Target, the KTSC domain-containing protein from Sphingomonas: MRPKRLNSSIIDRVVFDDDAQTLLISFKQSGRYLYSGVPRAIYDALGKAASAGTYFNQCIKGQFPCRPERRRHRPGG

Starting antibody Fv (heavy chain H: and light chain L:, each numbered sequentially; unprefixed residues are the target's): VH: DVQLQESGPSLVKPSQTLSLTCSVTGDSITKFRYSWIRKFPGNRLEYMGYVYDKDDTNYNPSLKSRISITRDTSKNQYYLDLNSVTTEDTATYYCANIDRGYWGQGTLVTVSA VL: DIVLTQSPATLSVTPGNSVSLSCRASQSLIGLVHWYQQKSHESPRLLIKATSDRVSGIPSRFSGSGSGTDFTLSINSVETEDFGMYFCQQAHKGPYTFGGGTKLEIK

Computed backbone of the complex, before any changes:
């Protein structure tokens, strides 16, 4: 899956995994969040939206399970 | 498993406030939009509104002067207050997370003198 | 408000035949139309989310399609347990709204 950069004041980029139906959103100011159970149609619409931030607030925020994506402990390094 | 359960009065007099509680188990109400929906006689569904946080509450404009949806995150409950009811507010009231398909059993509230 | 108009109001069908239920929106929607089934004395049951994404456990004879203002729920080879009310619902823009419903009944 390749990251997709978006034209948005709050979203830097997204990664969608169609098999897992997950949407990883990297926010410019608040880190990364993994959204679960996201249909491809929502991902497609986010990428086509005139404002990805507005679309997120209207159609994704509070509607799908999410968790912060945290940096793992680095072994051996 | 996520479960939702409505509770409150089954009979309310006209002009009073209808107050209902939704108790949610199996998930935190802070993570999702939680909604109230009602079904009128004749099978018409009306979306009443949702609560998510202080800045993301949304009400049906036809109800906006009479409705308040609030939550108590420590009890994992959210609430419906509908003021100044009339007999036209007689309906089965559901609490729900509509985007994930979780609904309560519904509670019939009759508004009658 | 976004008005959803469902047609027909009642659809009579012989089991085994296929049907399509229509939902038309008063403005263009981007991907957030849900379809519900409600049988007598039951809570609504989510069948299809986001226009075409069938919920786990829903039989494959149910499918959803559409874009813009026109959305369809299709039921291939209707079975006797499929009779009841069907509602479309938009979650594109608050306030969310339901269609008026289509009653699917035995012919």
């Amino acid at each position: 899956m390749r990251p997709k950069r978006l034209n948005s004041s709050i979203i830097d980029r997204v990664v969608f995994d169609d098999d897992a139906q997950t949407l990883l959103i990297s926010f410019k100011q608040s880190g990364r969040y993994l959204y679960s159970g996201v249909p491809r149609a929502i991902y497609d619409a986010l990428g086509k939206a005139a404002s990805a931030g507005t679309y997120f607030n209207q159609c994704i925020k509070g509607q799908f399970p999410c968790r912060p994506e945290r940096r793992r402990h680095r072994p051996g390094g | 498993d996520v479960q939702l359960q409505e509770s409150g009065p089954s009979l309310v007099k006209p002009s009073q406030t209808l107050s209902l509680t939704c108790s949610v188990t199996g998930d935190s109400i802070t993570k999702f939009r939680y909604s109230w929906i009602r079904k009128f006689p004749g099978n018409r569904l009306e979306y009443m509104g949702y609560v998510y946080d202080k800045d993301d509450t949304n009400y049906n404009p036809s109800l906006k002067s009479r409705i308040s949806i609030t939550r108590d995150t420590s009890k994992n409950q959210y609430y419906l207050d509908l003021n100044s009811v009339t007999t036209e507010d007689t309906a089965t009231y559901y609490c729900a997370n509509i985007d994930r398909g979780y609904w309560g059993q519904g509670t019939l509230v009759t508004v009658s003198a | 408000d976004i008005v959803l108009t469902q047609s027909p109001a009642t659809l009579s069908v012989t089991p085994g035949n296929s049907v399509s239920l229509s939902c038309r929106a008063s403005q263009s929607l981007i991907g957030l139309v849900h379809w519900y089934q409600q049988k007598s004395h039951e809570s609504p049951r989510l069948l299809i989310k986001a226009t075409s994404d069938r919920v786990s456990g829903i039989p494959s004879r149910f499918s959803g399609s559409g874009s813009g203002t026109d959305f369809t729920l299709s039921i291939n080879s209707v079975e006797t347990e499929d009779f009841g009310m069907y509602f479309c619902q938009q979650a594109h823009k608050g306030p969310y709204t339901f269609g008026g419903g289509t009653k699917l009944e035995i012919k």

All structures and binding changes here were predicted by computation, and none was confirmed by measurement.

## Variant 1

H:Phe32→Thr with H:Arg33→Tyr, both in CDR-H1, was predicted to bind more weakly than the starting design, the first reference. Neither antibody could be placed reliably on the target, so contacts could not explain the difference.

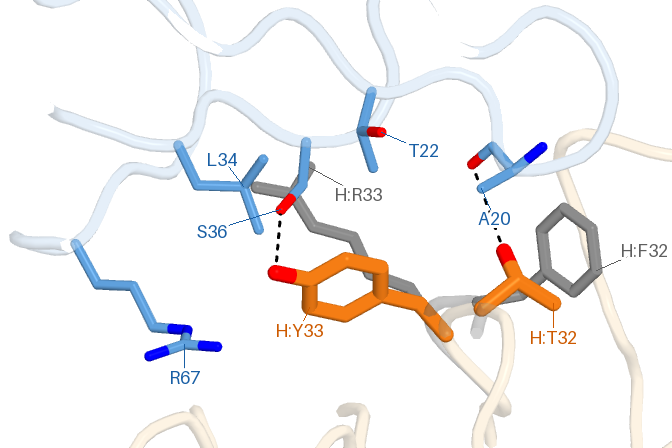
H:Phe32→Thr and H:Arg33→Tyr near Leu34, Ser36 and Arg67, with the old binder laid onto the new pose, old side chains in gray, new ones in orange and target residues in blue. These views use one predicted model apiece and draw its polar contacts as dashes; the text follows the consensus of the predictions, so the two can differ.

## Variant 2

H:Arg33→Gly and the CDR-L1 mutation L:Leu32→Asn were together predicted to weaken binding. The pose remained uncertain, leaving no structural explanation, and the starting design stayed the reference.

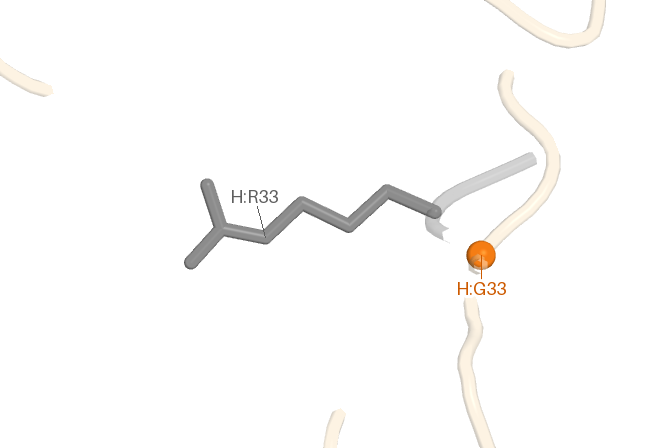
H:Arg33→Gly, with the old binder laid onto the new pose and no target residue near enough to draw.

## Variant 3

With H:Asp99→Met in CDR-H3 and L:Lys93→Ile in CDR-L3, the antibody was predicted to bind far more tightly. A well-defined pose emerged, in which H:Met99 lay against Gln63 and Phe64 in a target loop, while L:Ile93 made no consistent contact. A flexible, nonpolar methionine plausibly suited the phenylalanine ring better than a charged aspartate, although neither mutation was tested alone. Both were carried forward in the new reference.

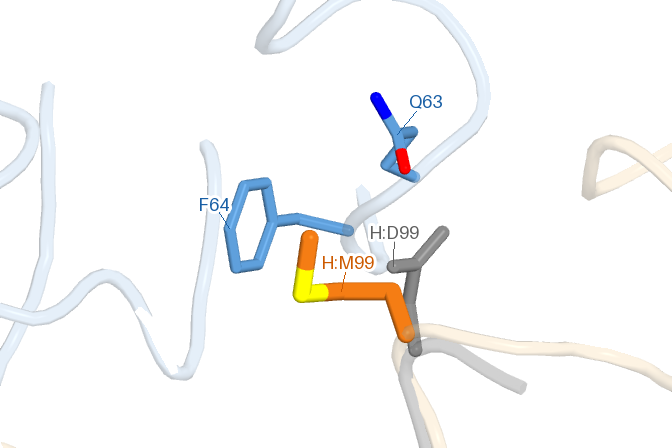
H:Asp99→Met beside Gln63 and Phe64.

## Variant 4

Combining H:Arg33→Glu, H:Met99→Gln and, in CDR-L2, L:Ala50→Phe was predicted to weaken binding greatly. In the reference, H:Arg33 hydrogen-bonded to the backbone of Asn57, Gln58 and Lys61, formed a backbone-to-backbone hydrogen bond with Gly62, and rested against Gly62 and Gln63. L:Ala50 sat against Pro39 and Ile42.

The variant had no dependable pose. Arginine can donate hydrogen bonds to several backbone carbonyls at once, which glutamate cannot. Glutamine also made the contact with Phe64 more polar, and phenylalanine may have crowded the alanine's site.

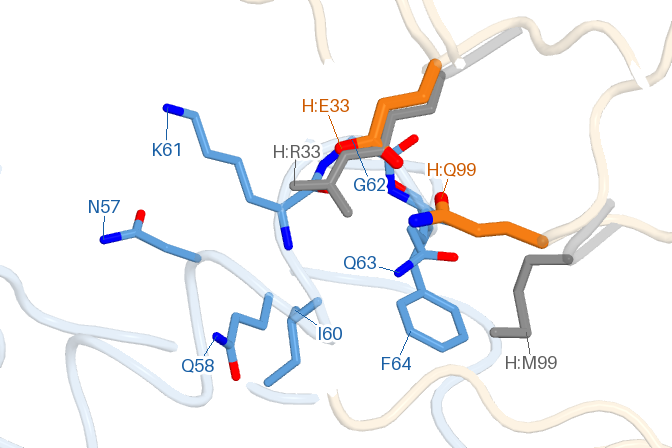
H:Arg33→Glu and H:Met99→Gln near Asn57, Gln58 and Lys61 to Phe64, with the variant laid onto the reference pose.

## Variant 5

L:Ile30→Val, L:Leu32→Lys, L:Lys49→Asn and L:Ala50→Met gave a variant predicted to bind more weakly. L:Ile30 had covered Ala45, Ala49 and Tyr55, whereas the shorter valine only grazed Ala45. The framework residue L:Lys49 had leaned on Pro39, a contact that asparagine lost, as did the unchanged L:Asp53. L:Met50 lost Pro39 too and only brushed Ile42.

L:Lys32 met Cys59 where the leucine had met Ile42, and L:Tyr96 gained a hydrogen bond to Gln63. These gains apparently did not offset the thinner coverage of nonpolar surface.

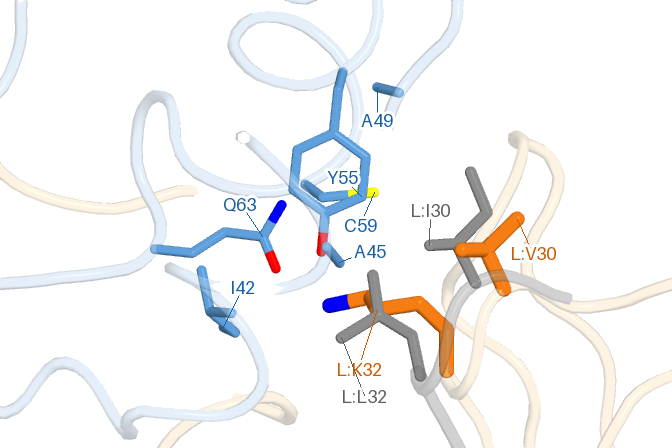
L:Leu32→Lys and L:Ile30→Val with Ile42, Ala45, Ala49, Tyr55 and Cys59.

## Variant 6

The mutations H:Phe32→Val, H:Arg33→Ser and L:Leu32→Asp were predicted to weaken binding sharply. The reference's H:Phe32 ring had spanned Gln63, Phe64 and Pro65, but this variant could not be positioned with confidence. Valine and serine were probably too short to replace the ring's packing and the arginine's hydrogen bonds. Aspartate also introduced a charge where leucine had touched Ile42.

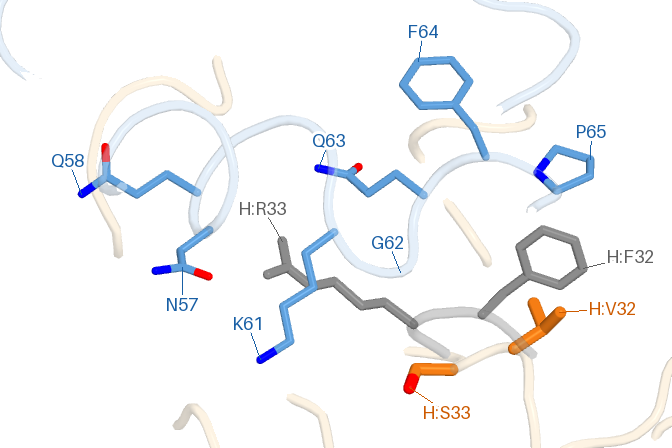
H:Arg33→Ser and H:Phe32→Val near Asn57, Gln58 and Lys61 to Pro65, with the variant laid onto the reference pose.

## Variant 7

A variant carrying H:Arg33→Tyr, H:Met99→Ile, L:Ala50→Gly and L:Asp53→Ala was predicted to bind much more weakly. Its placement was again unreliable. Tyrosine, though large, could hardly reproduce the arginine's hydrogen bonds, and branched isoleucine may have fitted Phe64 less well than methionine. The two CDR-L2 mutations shortened residues that had contacted Pro39. Any of the four could have contributed.

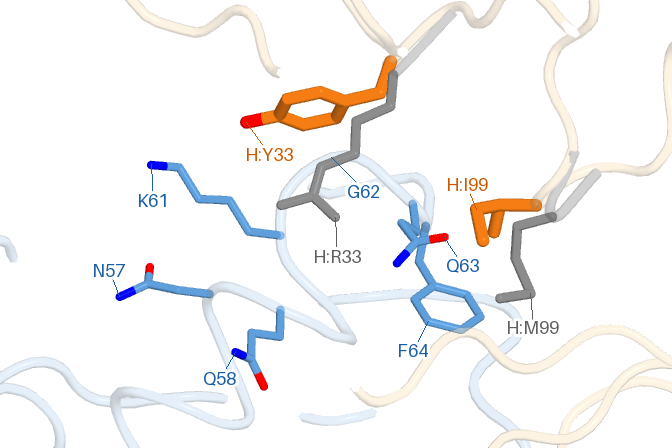
H:Arg33→Tyr and H:Met99→Ile near Asn57, Gln58 and Lys61 to Phe64, with the variant laid onto the reference pose.

## Variant 8

Pairing H:Phe32→Lys with H:Arg100→Phe in CDR-H3 was predicted to weaken binding severely, and left the pose uncertain. H:Arg100 had only skimmed Gln63, so replacing the H:Phe32 ring beside Phe64 and Pro65 with a charged chain seemed the likelier cause, though the two were not separated.

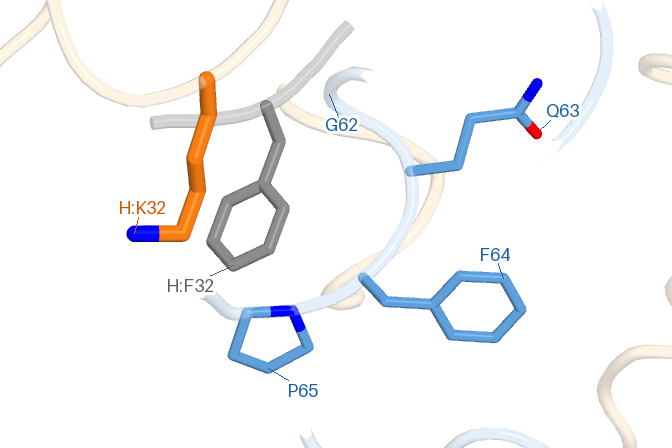
H:Phe32→Lys beside Gly62, Gln63, Phe64 and Pro65.

## Variant 9

After H:Phe32→Arg, H:Met99→Ile and L:Lys49→Thr, the antibody was predicted to bind far more weakly. No trustworthy pose remained. Both residues that had contacted Phe64 changed at once, one gaining a charge and the other a branch. Threonine may also have been too short to reach Pro39 as the lysine had.

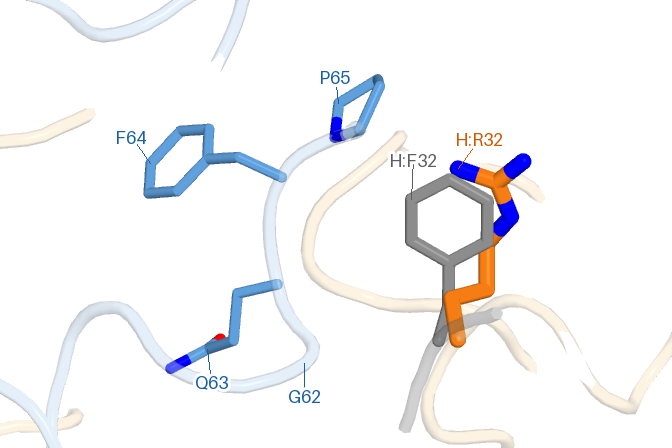
H:Phe32→Arg near Gly62 to Pro65, with the variant laid onto the reference pose.

## Variant 10

H:Met99→Glu, L:Ile30→Leu, L:Asp53→Glu and L:Ala91→Tyr were jointly predicted to weaken binding greatly. Without a reliable pose, the causes could only be inferred. H:Glu99 restored a negative charge at the position facing Phe64, and tyrosine added bulk in CDR-L3, where alanine had lightly touched Gln58 and Cys59. The mutations at L:30, facing Ala45, Ala49 and Tyr55, and at L:53, facing Pro39, were chemically milder.

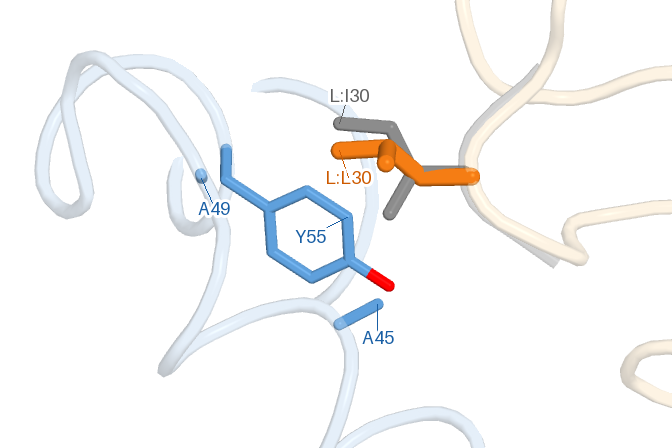
L:Ile30→Leu with Ala45, Ala49 and Tyr55.

## Variant 11

H:Tyr52→Phe in CDR-H2, together with L:Ala91→Pro, was predicted to leave binding about unchanged. Phenylalanine lay against Lys61 and Gly62 just as tyrosine had, suggesting that the hydroxyl added little. Proline kept the alanine's faint contact with Gln58 and Cys59 and also brushed Gln63. Neither mutation was kept.

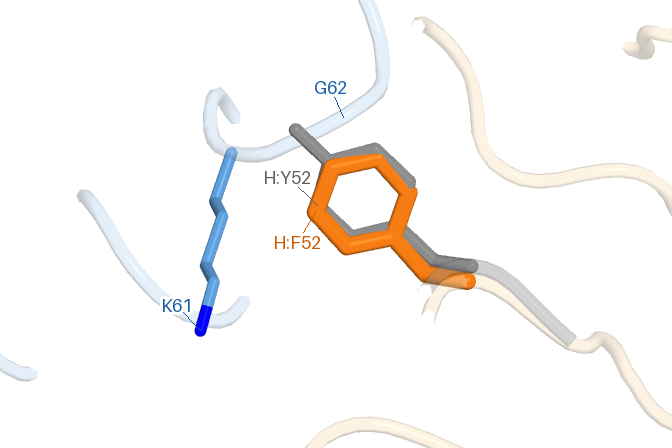
H:Tyr52→Phe beside Lys61 and Gly62.

## Variant 12

Together, L:Ile30→Leu, L:Gly31→Ala and L:His92→Glu were predicted to strengthen binding greatly. Leucine preserved the contacts with Ala45, Ala49 and Tyr55. The new methyl group of L:Ala31 reached the helical residue Ala41, where glycine had made no stable contact. In CDR-L3, L:Glu92 kept the histidine's contact with Tyr55 and added Cys59.

Fuller coverage of the target's helices probably helped, though no single mutation could be credited. The result also suggested that L:Leu30 had not been the problem in variant 10. All three entered the new reference.

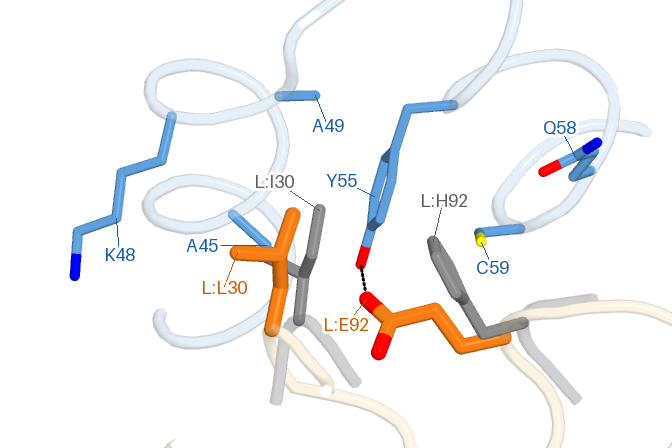
L:Ile30→Leu and L:His92→Glu with Ala45, Lys48, Ala49, Tyr55 and Cys59.

## Variant 13

The variant with H:Lys31→Arg, H:Asp56→Asn and L:Asp53→Lys was predicted to bind more weakly. H:Asp56 in CDR-H2 had formed a salt bridge with Lys61, whereas neutral asparagine only grazed Asn57 and Lys61. That lost charge pair was the most plausible cause, since the other contacts changed little. H:Arg31 added a faint touch on Pro65 to the existing one on Gly62, and L:Lys53 still met Pro39.

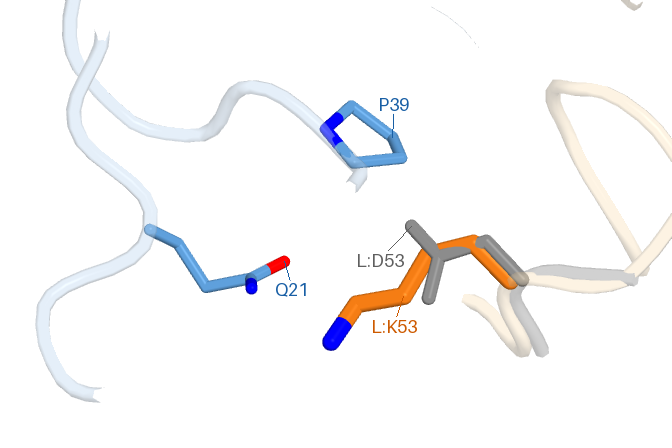
L:Asp53→Lys with Gln21 and Pro39.

## Variant 14

H:Ile98→Leu, L:Leu32→Asn, L:Asp53→Thr and L:Ala91→Gly were predicted to strengthen binding. L:Leu32 had contacted Ile42 and Cys59. Asparagine gave up Ile42 but kept Cys59, settled against Tyr55 and hydrogen-bonded to it, as suits a neutral amide beside a tyrosine. L:Thr53 retained Pro39, L:Gly91 brushed Gln58 as well as Cys59, and H:98 had no lasting target contact before or after.

The new hydrogen bond was an attractive but unisolated explanation. Variant 2 had carried the same asparagine, but in the starting background and without H:Arg33. All four mutations joined the reference.

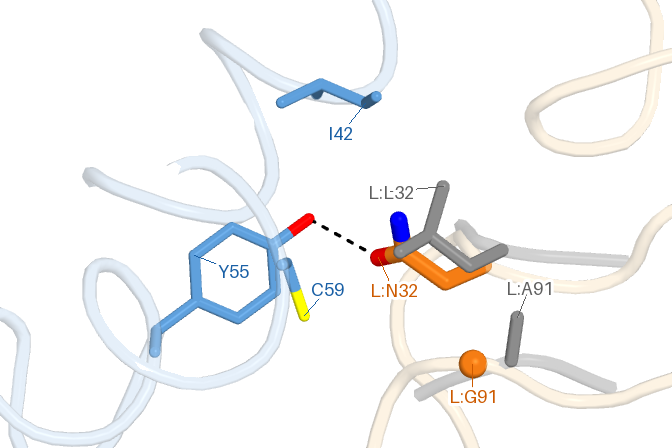
L:Leu32→Asn and L:Ala91→Gly with Ile42, Tyr55 and Cys59.

## Variant 15

With H:Phe32→Pro, L:Asn32→Asp and L:Lys49→Arg, the antibody was predicted to bind far more weakly, and its pose became indeterminate. Proline removed the aromatic ring from Gln63, Phe64 and Pro65 and may have distorted CDR-H1. Aspartate placed a charge where the amide had bonded to Tyr55, and arginine put a bulkier tip at the position facing Pro39. Their separate effects were unresolved.

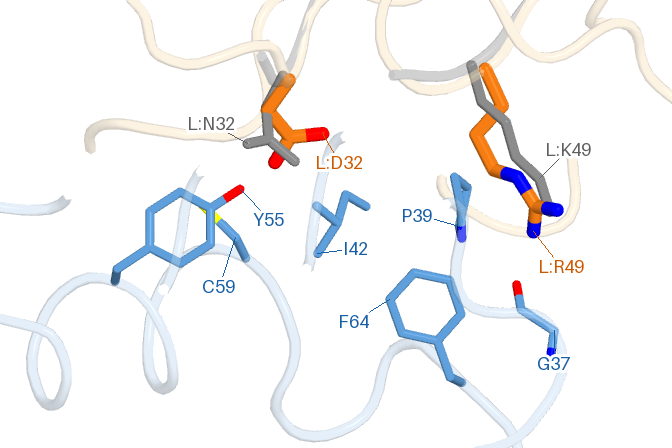
L:Asn32→Asp and L:Lys49→Arg near Pro39, Ile42, Tyr55 and Cys59, with the variant laid onto the reference pose.

## The resulting design

Variant 14 was the best overall, with a confidently modelled interface, and was predicted to bind far more tightly than the start. It combined the mutations of variants 3, 12 and 14.

Final sequence: VH: DVQLQESGPSLVKPSQTLSLTCSVTGDSITKFRYSWIRKFPGNRLEYMGYVYDKDDTNYNPSLKSRISITRDTSKNQYYLDLNSVTTEDTATYYCANLMRGYWGQGTLVTVSA VL: DIVLTQSPATLSVTPGNSVSLSCRASQSLLANVHWYQQKSHESPRLLIKATSTRVSGIPSRFSGSGSGTDFTLSINSVETEDFGMYFCQQGEIGPYTFGGGTKLEIK

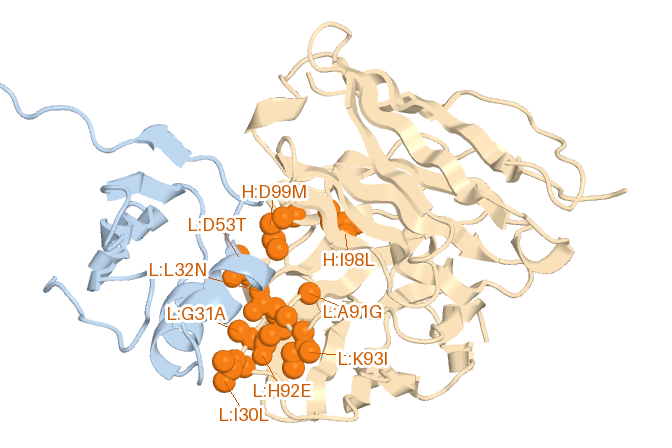
The whole final complex, with the target in pale blue, the binder in pale orange and side chains that differ from the start as orange spheres.

## What this target wants

On the loop from Lys61 to Pro65, the predictions favored an aromatic ring at H:32 and methionine at H:99 against Gln63 and Phe64. They favored arginine at H:33 to bond with the backbone of Asn57, Gln58 and Lys61, and aspartate at H:56 to pair with the Lys61 side chain. Either tyrosine or phenylalanine served at H:52.

On the helices and nearby Pro39, they favored close, mostly nonpolar contact: L:Leu30 over Ala45, Lys48, Ala49 and Tyr55, L:Ala31 at Ala41, and L:Lys49, L:Ala50 and L:Thr53 around Pro39. Around Tyr55 and Cys59, they favored a neutral hydrogen-bonding amide at L:32, glutamate at L:92 and a small residue at L:91, with L:Tyr96 bonding to the Gln58 backbone.

The predictions disfavored replacing H:Phe32, H:Arg33 or H:Met99, neutralizing H:Asp56, placing a charge at L:32, and changing L:Lys49 or L:Ala50. Every variant carried several mutations, so these preferences remained inferences from combined changes.